# Side-chain changes in a minibinder against a PIN family toxin

This site mixes exposed hydrophobic side chains with positive charges, many of them on loops, so a binder has to cover nonpolar surface while accommodating the polar groups beside it. The target is a putative PIN family toxin from Tepidimonas taiwanensis, and the binder has 89 residues. All structures and effects described here come from computational prediction, not from experiment.

Target sequence: MTAGSTAAPRVVFDTNVVLSALLFRAGRLAPLRLAWQTGRIIPVVCRQTVQEVSRVLAYPKFRLTAPEIGVVLAEWLPHAQAHPLPAGANDAQRKGLVCRDPHDQIFLELAFDAHADALVTGDDDLLTLAPAAQAMGCFAILTPAQMIGTMPRRSG

Starting binder sequence: MSHSGIEMEVSENSVTLSLPEGVSLEDLGLSPEEIVEWAIDRLSARQFVLFANAFYELGERAPDSDKEEILEEFDEAVTDLFFSRFIGR

Backbone model:
Amino acid sequence: MTAGSTAAPRVVFDTNVVLSALLFRAGRLAPLRLAWQTGRIIPVVCRQTVQEVSRVLAYPKFRLTAPEIGVVLAEWLPHAQAHPLPAGANDAQRKGLVCRDPHDQIFLELAFDAHADALVTGDDDLLTLAPAAQAMGCFAILTPAQMIGTMPRRSG
Amino acid sequence: MSHSGIEMEVSENSVTLSLPEGVSLEDLGLSPEEIVEWAIDRLSARQFVLFANAFYELGERAPDSDKEEILEEFDEAVTDLFFSRFIGR
């Protein structure tokens, strides 16, 4: 398959990766934001993962108004594919992909249900599952640096 | 603040960093984690985001041969300390 092999990967990002890429615009994760803004990566989201990012941006310590939060989210959400995740989805868990922190299980369930190509995270509790996910033929579990390293950079 | 040799100007919506001519990141005598901790203790969350962005840009232009390693350590410290100290994650 020659033409289909160049399709943009569909990627689930954990909350801290999204926030880091959006907030630290000159940081080491900025290439991920540029990639999704130019269509080289397609972020996959569900209501729960969007709500978590939005909730953190609304923390008073950031002193962001609602319009300012909207500006930040506009750099991410218009480029994402929404994948509704059924309440109580646990197919990844039933296959043995279980995160020690239950609050982070949602990323595994989303990546599994959406047939994502990758889950990108800095969380060791998720990263330890990478061999199991690989053996199952599901999705890759990568650090942000690993994901950036997979992207072609012909002119850079 | 010029204690470490970094010149920093801070306002509500701006942070500007510079190094004196000929000074490398290594010449500062601080580890990347120490630089992040110093900034977190003095800046609001908003100012810290601006500081970190300014530091990434400063580091990309630094003369240090190991600047990529320094910036990776800085980025790790930012990720660990910003989210734990400001976000609680």

The binder meets the target mainly through its second and third helices. Each variant is compared with the parent sequence, meaning the best design up to that point.

## 1. Phe83Lys

Phe83Lys is predicted to weaken binding. In the parent sequence, Phe83 on the third helix lies against the target's Asn16, Leu19 and Ser20. With lysine, the complex cannot be modelled reliably. A flexible, charged side chain is probably a poor substitute for a ring covering leucine, and Phe83 stays.

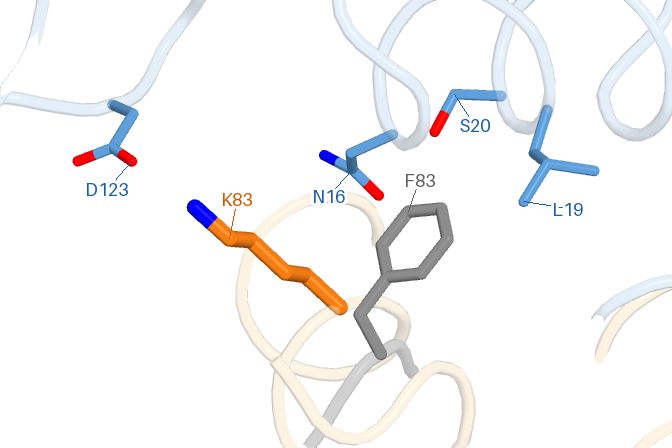
Phe83Lys near the target's Asn16, Leu19 and Ser20, with the old side chain gray, the new one orange and target residues blue. Each close-up shows one of several predicted models, with close polar atoms joined by dashes; the text counts only contacts that most of the models share.

## 2. Asn53Met and Arg85Phe

With Asn53Met and Arg85Phe, predicted affinity falls sharply. Asn53, on the second helix, hydrogen bonds to the backbone of the target's Leu23, Arg25 and Ala26, whereas Arg85 only grazes target Lys61. The variant's placement is uncertain. Methionine cannot reproduce those bonds, a plausible cause, although the changes are not tested separately. Neither is kept.

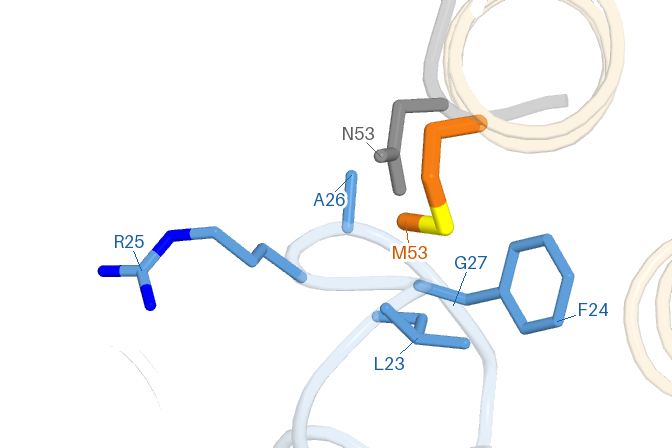
Asn53Met beside target residues Leu23 to Gly27, with the variant overlaid on the earlier design's pose.

## 3. Glu72Asp

Glu72Asp makes the modelled interaction stronger. Glutamate at this third-helix position hardly reaches the target's Arg28, but aspartate forms a salt bridge with it, and the binder's Leu71 now rests against the same arginine. The shorter side chain apparently places its charge better. This variant becomes the parent sequence.

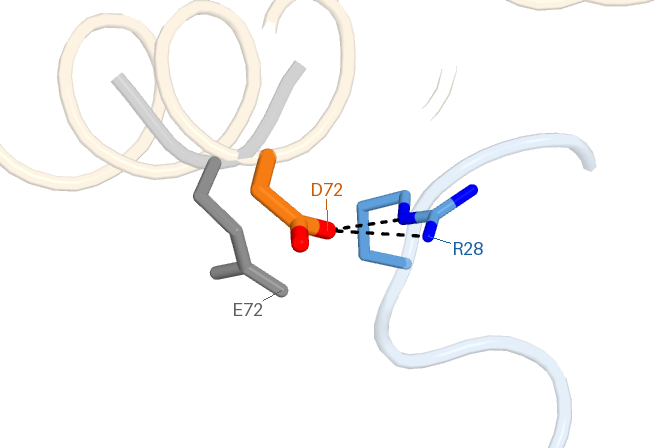
Glu72Asp and the target's Arg28.

## 4. Val49Met and Asp72Gln

Val49Met with Asp72Gln is predicted to weaken binding greatly. On the second helix, methionine keeps valine's contacts with the target's Leu23 and Phe24 and adds Phe62. Neutral Gln72, however, loses the salt bridge to target Arg28, and Leu71 loses its contact there too. The missing charge is a likely cause, though methionine may contribute. Both changes are dropped.

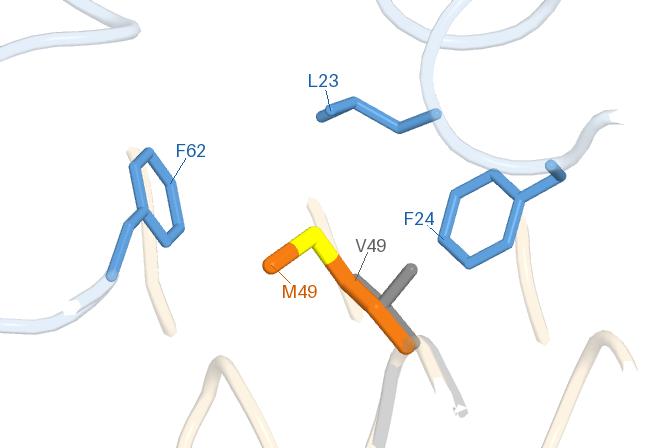
Val49Met with the target's Leu23, Phe24 and Phe62.

## 5. Glu68Val and Leu71Ile

Predicted affinity falls with Glu68Val and Leu71Ile. In the parent's third helix, Glu68 pairs with the target's Arg28 while Leu71 lies against it. Neither replacement holds a lasting target contact. Valine has no charge and isoleucine branches closer to the backbone, so either could explain the loss. The parent sequence stands.

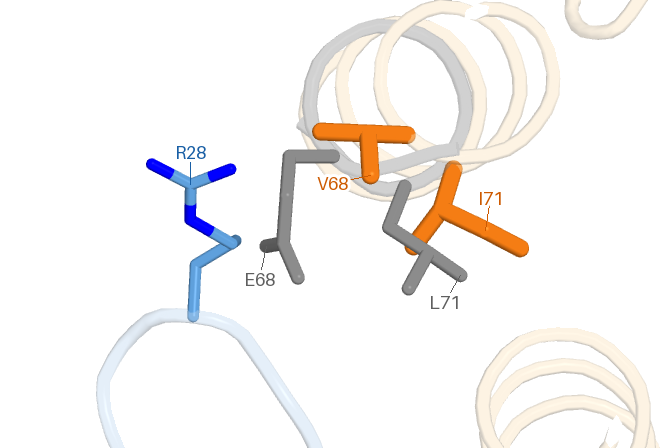
Glu68Val and Leu71Ile near the target's Arg28.

## 6. Arg46Phe and Phe83Ile

The modelled interaction gets much weaker with Arg46Phe and Phe83Ile. Arg46, on the second helix, hydrogen bonds to the backbone of the target's Phe62 and Arg63, and Phe83 covers target Asn16 and Leu19. No dependable arrangement emerges for the variant. Removing both a hydrogen-bond donor and an aromatic face may undermine two anchors at once, and neither change is retained.

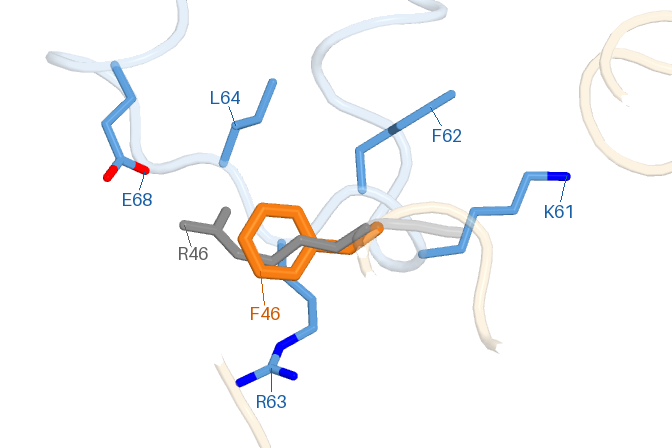
Arg46Phe near the target's Lys61, Phe62, Arg63, Leu64 and Glu68.

## 7. Val49Ile and Glu68Asp

Val49Ile together with Glu68Asp is predicted to strengthen binding. Isoleucine keeps the contacts with the target's Leu23 and Phe24 and extends to Phe62, while Asp68 preserves the salt bridge to target Arg28. One added carbon may fill the hydrophobic patch better while retaining valine's branching, but the gain belongs to the pair. Both changes enter the parent sequence.

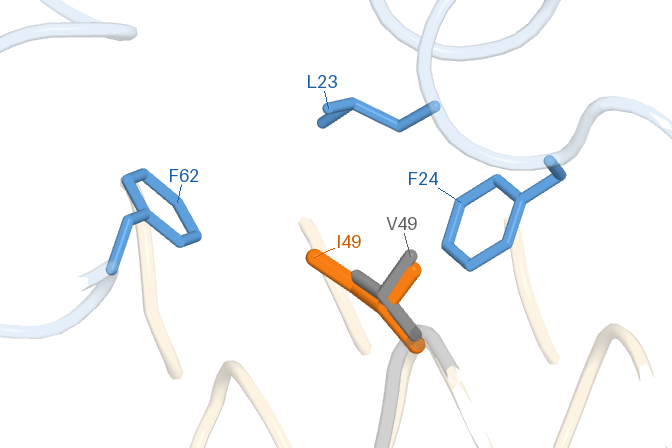
Val49Ile with the target's Leu23, Phe24 and Phe62.

## 8. Asp72Glu and Phe82Tyr

With Asp72Glu and Phe82Tyr, predicted affinity falls steeply. The parent's Asp72 pairs with target Arg28, and Phe82 on the third helix sits among the target's Leu23, Phe24 and Phe62. The variant has no trustworthy docked structure. It reverses an earlier favorable change and may also force a hydroxyl into nonpolar surroundings. It is set aside.

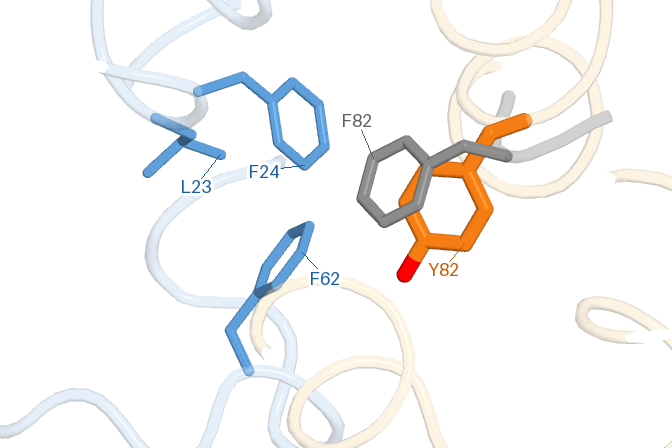
Phe82Tyr with the target's Leu23, Phe24 and Phe62.

## 9. Leu25Phe and Asp68Glu

Leu25Phe with Asp68Glu leaves predicted affinity about the same. Binder position 25, in a loop, makes no persistent target contact with either side chain, and Glu68 pairs with target Arg28 as aspartate does. Either acid seems to serve, which hints that Ile49 supplies the gain in variant 7. The parent sequence is unchanged.

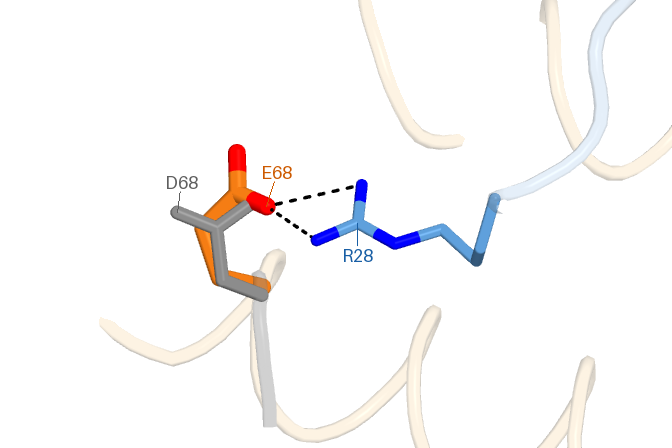
Asp68Glu and the target's Arg28.

## 10. Asp68Glu and Leu71Arg

Asp68Glu with Leu71Arg makes the modelled interaction far weaker. The salt bridge from binder position 68 survives, but Arg71 lacks leucine's contact with target Arg28, and the binder's Phe48 loses touch with target Phe24. Since Asp68Glu appears tolerated in variant 9, Arg71 is the likelier cause, perhaps through repulsion between the arginines. Neither change carries forward.

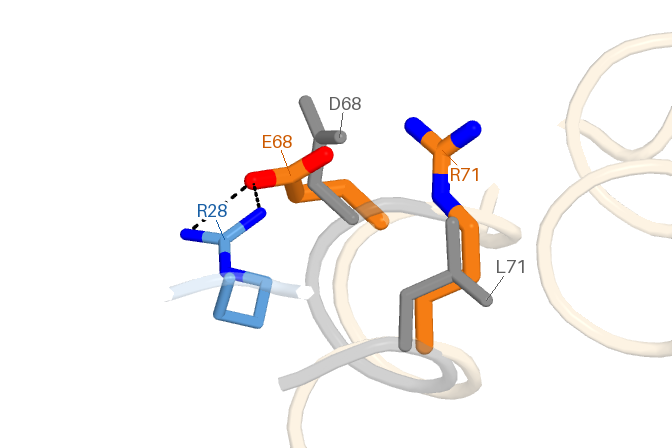
Asp68Glu and Leu71Arg near the target's Arg28.

## 11. Phe82Tyr and Arg89Gln

Phe82Tyr and Arg89Gln are predicted to weaken binding severely. In the parent, Phe82 occupies the hydrophobic patch, and the terminal Arg89 hydrogen bonds to the target's Asn16 and forms a salt bridge with its Asp104. How the variant docks is unresolved. Glutamine cannot supply that charge, and tyrosine again accompanies a large loss, so both remain suspect and are discarded.

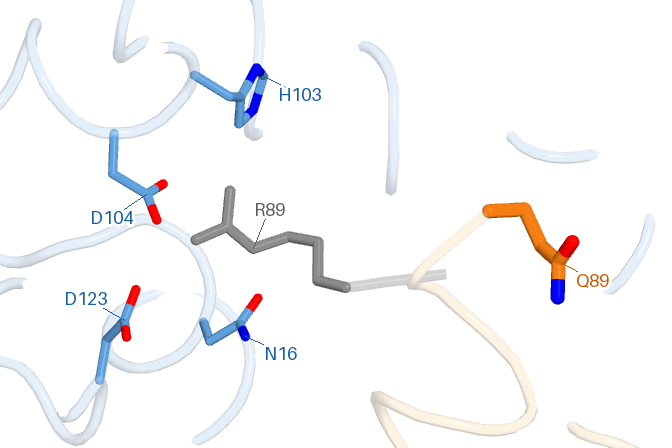
Arg89Gln near the target's Asn16, His103, Asp104 and Asp123, with the variant overlaid on the earlier design's pose.

## 12. Ala45Leu

Ala45Leu lowers predicted affinity. At this second-helix position, leucine touches the target's Lys61 and Phe62 just as alanine does, but the binder's Phe86 no longer lies against Lys61. The extra bulk probably disturbs a close fit without reaching any new partner. Ala45 stays.

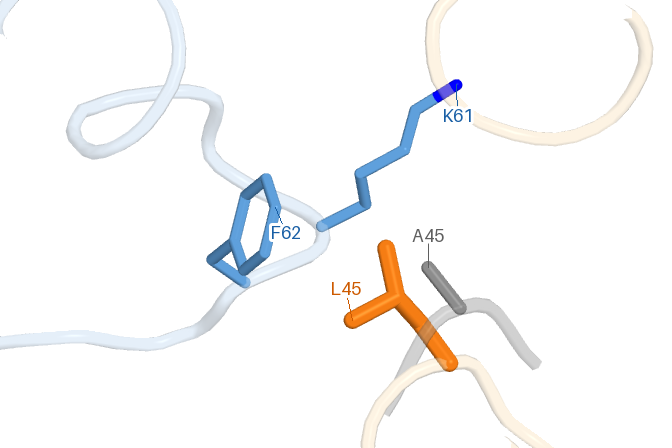
Ala45Leu beside the target's Lys61 and Phe62.

## 13. Leu71Lys and Phe82Leu

The modelled interaction gets considerably weaker with Leu71Lys and Phe82Leu. The parent's Leu71 rests on target Arg28 and its Phe82 on target Leu23, Phe24 and Phe62, but the variant's contacts are too uncertain to interpret. Lysine may repel the arginine, and leucine may underfill the space left by the ring. The pair is rejected without separating these effects.

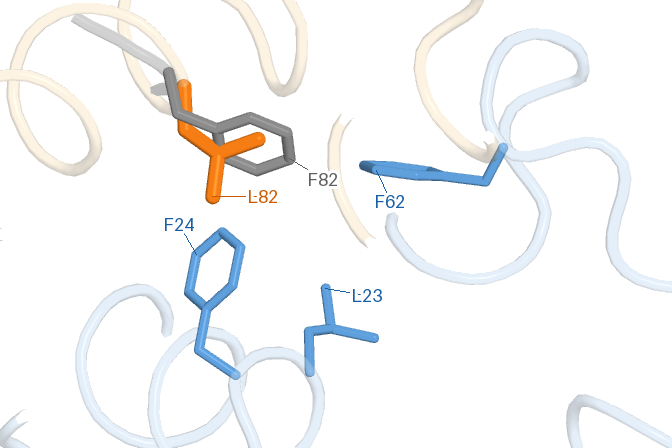
Phe82Leu with the target's Leu23, Phe24 and Phe62.

## 14. Phe83Trp

Phe83Trp has little effect on predicted affinity. Tryptophan keeps the contacts with the target's Asn16 and Leu19, adds Phe62 and hydrogen bonds to Ser20. Elsewhere, the binder's Ala45, Tyr56 and Phe86 lose packing against target Phe62, Phe24 and Lys61, respectively, and Arg89 approaches the like-charged target Arg55. Gains and losses seem to cancel, so Phe83 remains.

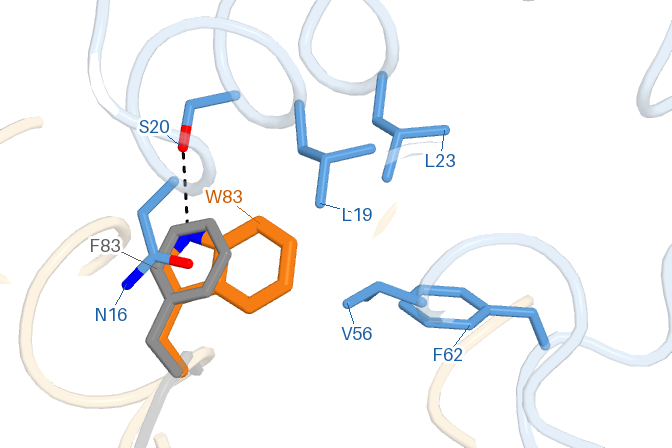
Phe83Trp among the target's Asn16, Leu19, Ser20, Leu23, Val56 and Phe62.

## 15. Thr79Gln

Predicted affinity rises with Thr79Gln. Threonine on the third helix scarcely reaches the target's Ser20, whereas the longer glutamine hydrogen bonds to it. This bond apparently outweighs the loss of one between the binder's Asp75 and the backbone of target Arg28. Gln79 joins the parent sequence.

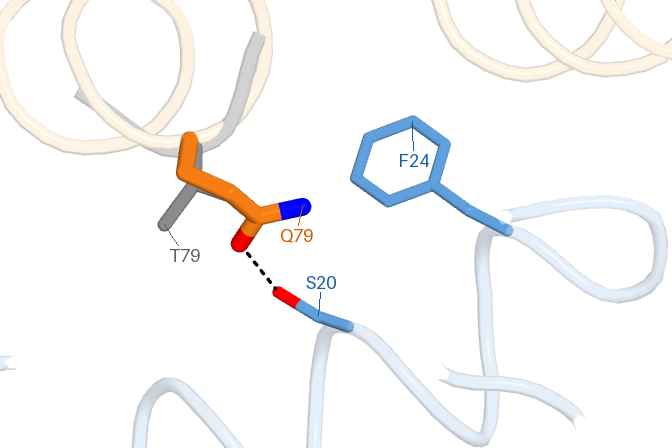
Thr79Gln near the target's Ser20 and Phe24.

## 16. Ile49Phe and Val78Gly

Ile49Phe with Val78Gly is predicted to weaken binding substantially. Phe49 still touches the target's Leu23 and Phe24 but misses Phe62, and glycine gives up valine's contact with Phe24. The binder's Leu71 and Ile87 also lose target Arg28 and Tyr59, respectively. An oversized ring, a gap or a glycine-loosened third helix could each contribute. Neither change is kept.

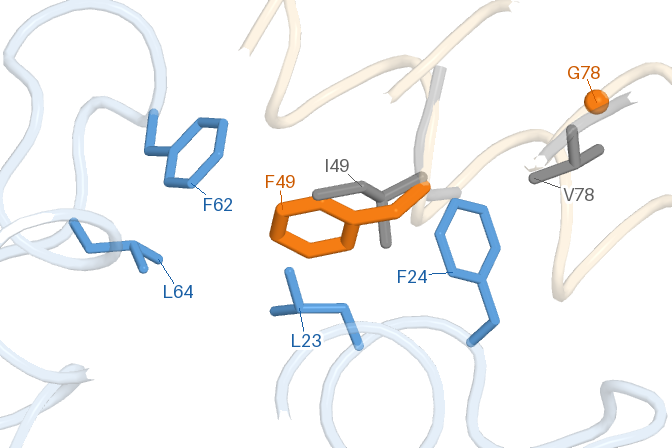
Ile49Phe and Val78Gly near the target's Leu23, Phe24, Phe62 and Leu64.

## The resulting design

Variant 15 is the best overall, combining Val49Ile, Glu68Asp, Glu72Asp and Thr79Gln. Its interface is modelled with confidence, and its predicted binding is much stronger than that of the starting design.

Final binder sequence: MSHSGIEMEVSENSVTLSLPEGVSLEDLGLSPEEIVEWAIDRLSARQFILFANAFYELGERAPDSDKDEILDEFDEAVQDLFFSRFIGR

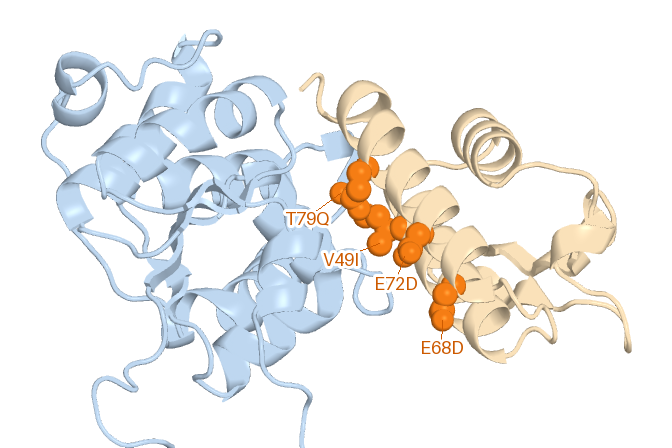
The final complex, with the target pale blue, the binder pale orange and side chains that differ from the start as orange spheres.

## What the predictions favor

The predictions favor closely fitted nonpolar side chains over the target's Leu23, Phe24 and Phe62, supplied by the binder's Ile49, Val78 and Phe82, with a small alanine at position 45. Binder position 83 suits an aromatic ring against target Leu19, whether phenylalanine or tryptophan.

Around target Arg28, they favor aspartate at binder position 72, either acid at 68 and leucine at 71. Glutamine at 79 provides the reach to hydrogen bond with target Ser20. The binder's Arg46 and Asn53 bond to the target's loop backbone, and Arg89 pairs with target Glu52 and Asp104. These three appear worth preserving, although each is changed only alongside another residue.

The clearest things to avoid are lysine at binder position 83, leucine at 45 and the longer glutamate at 72. Evidence from paired changes also argues against positive charge at 71, loss of the acids facing Arg28, and replacement of Phe82 with a smaller or more polar side chain.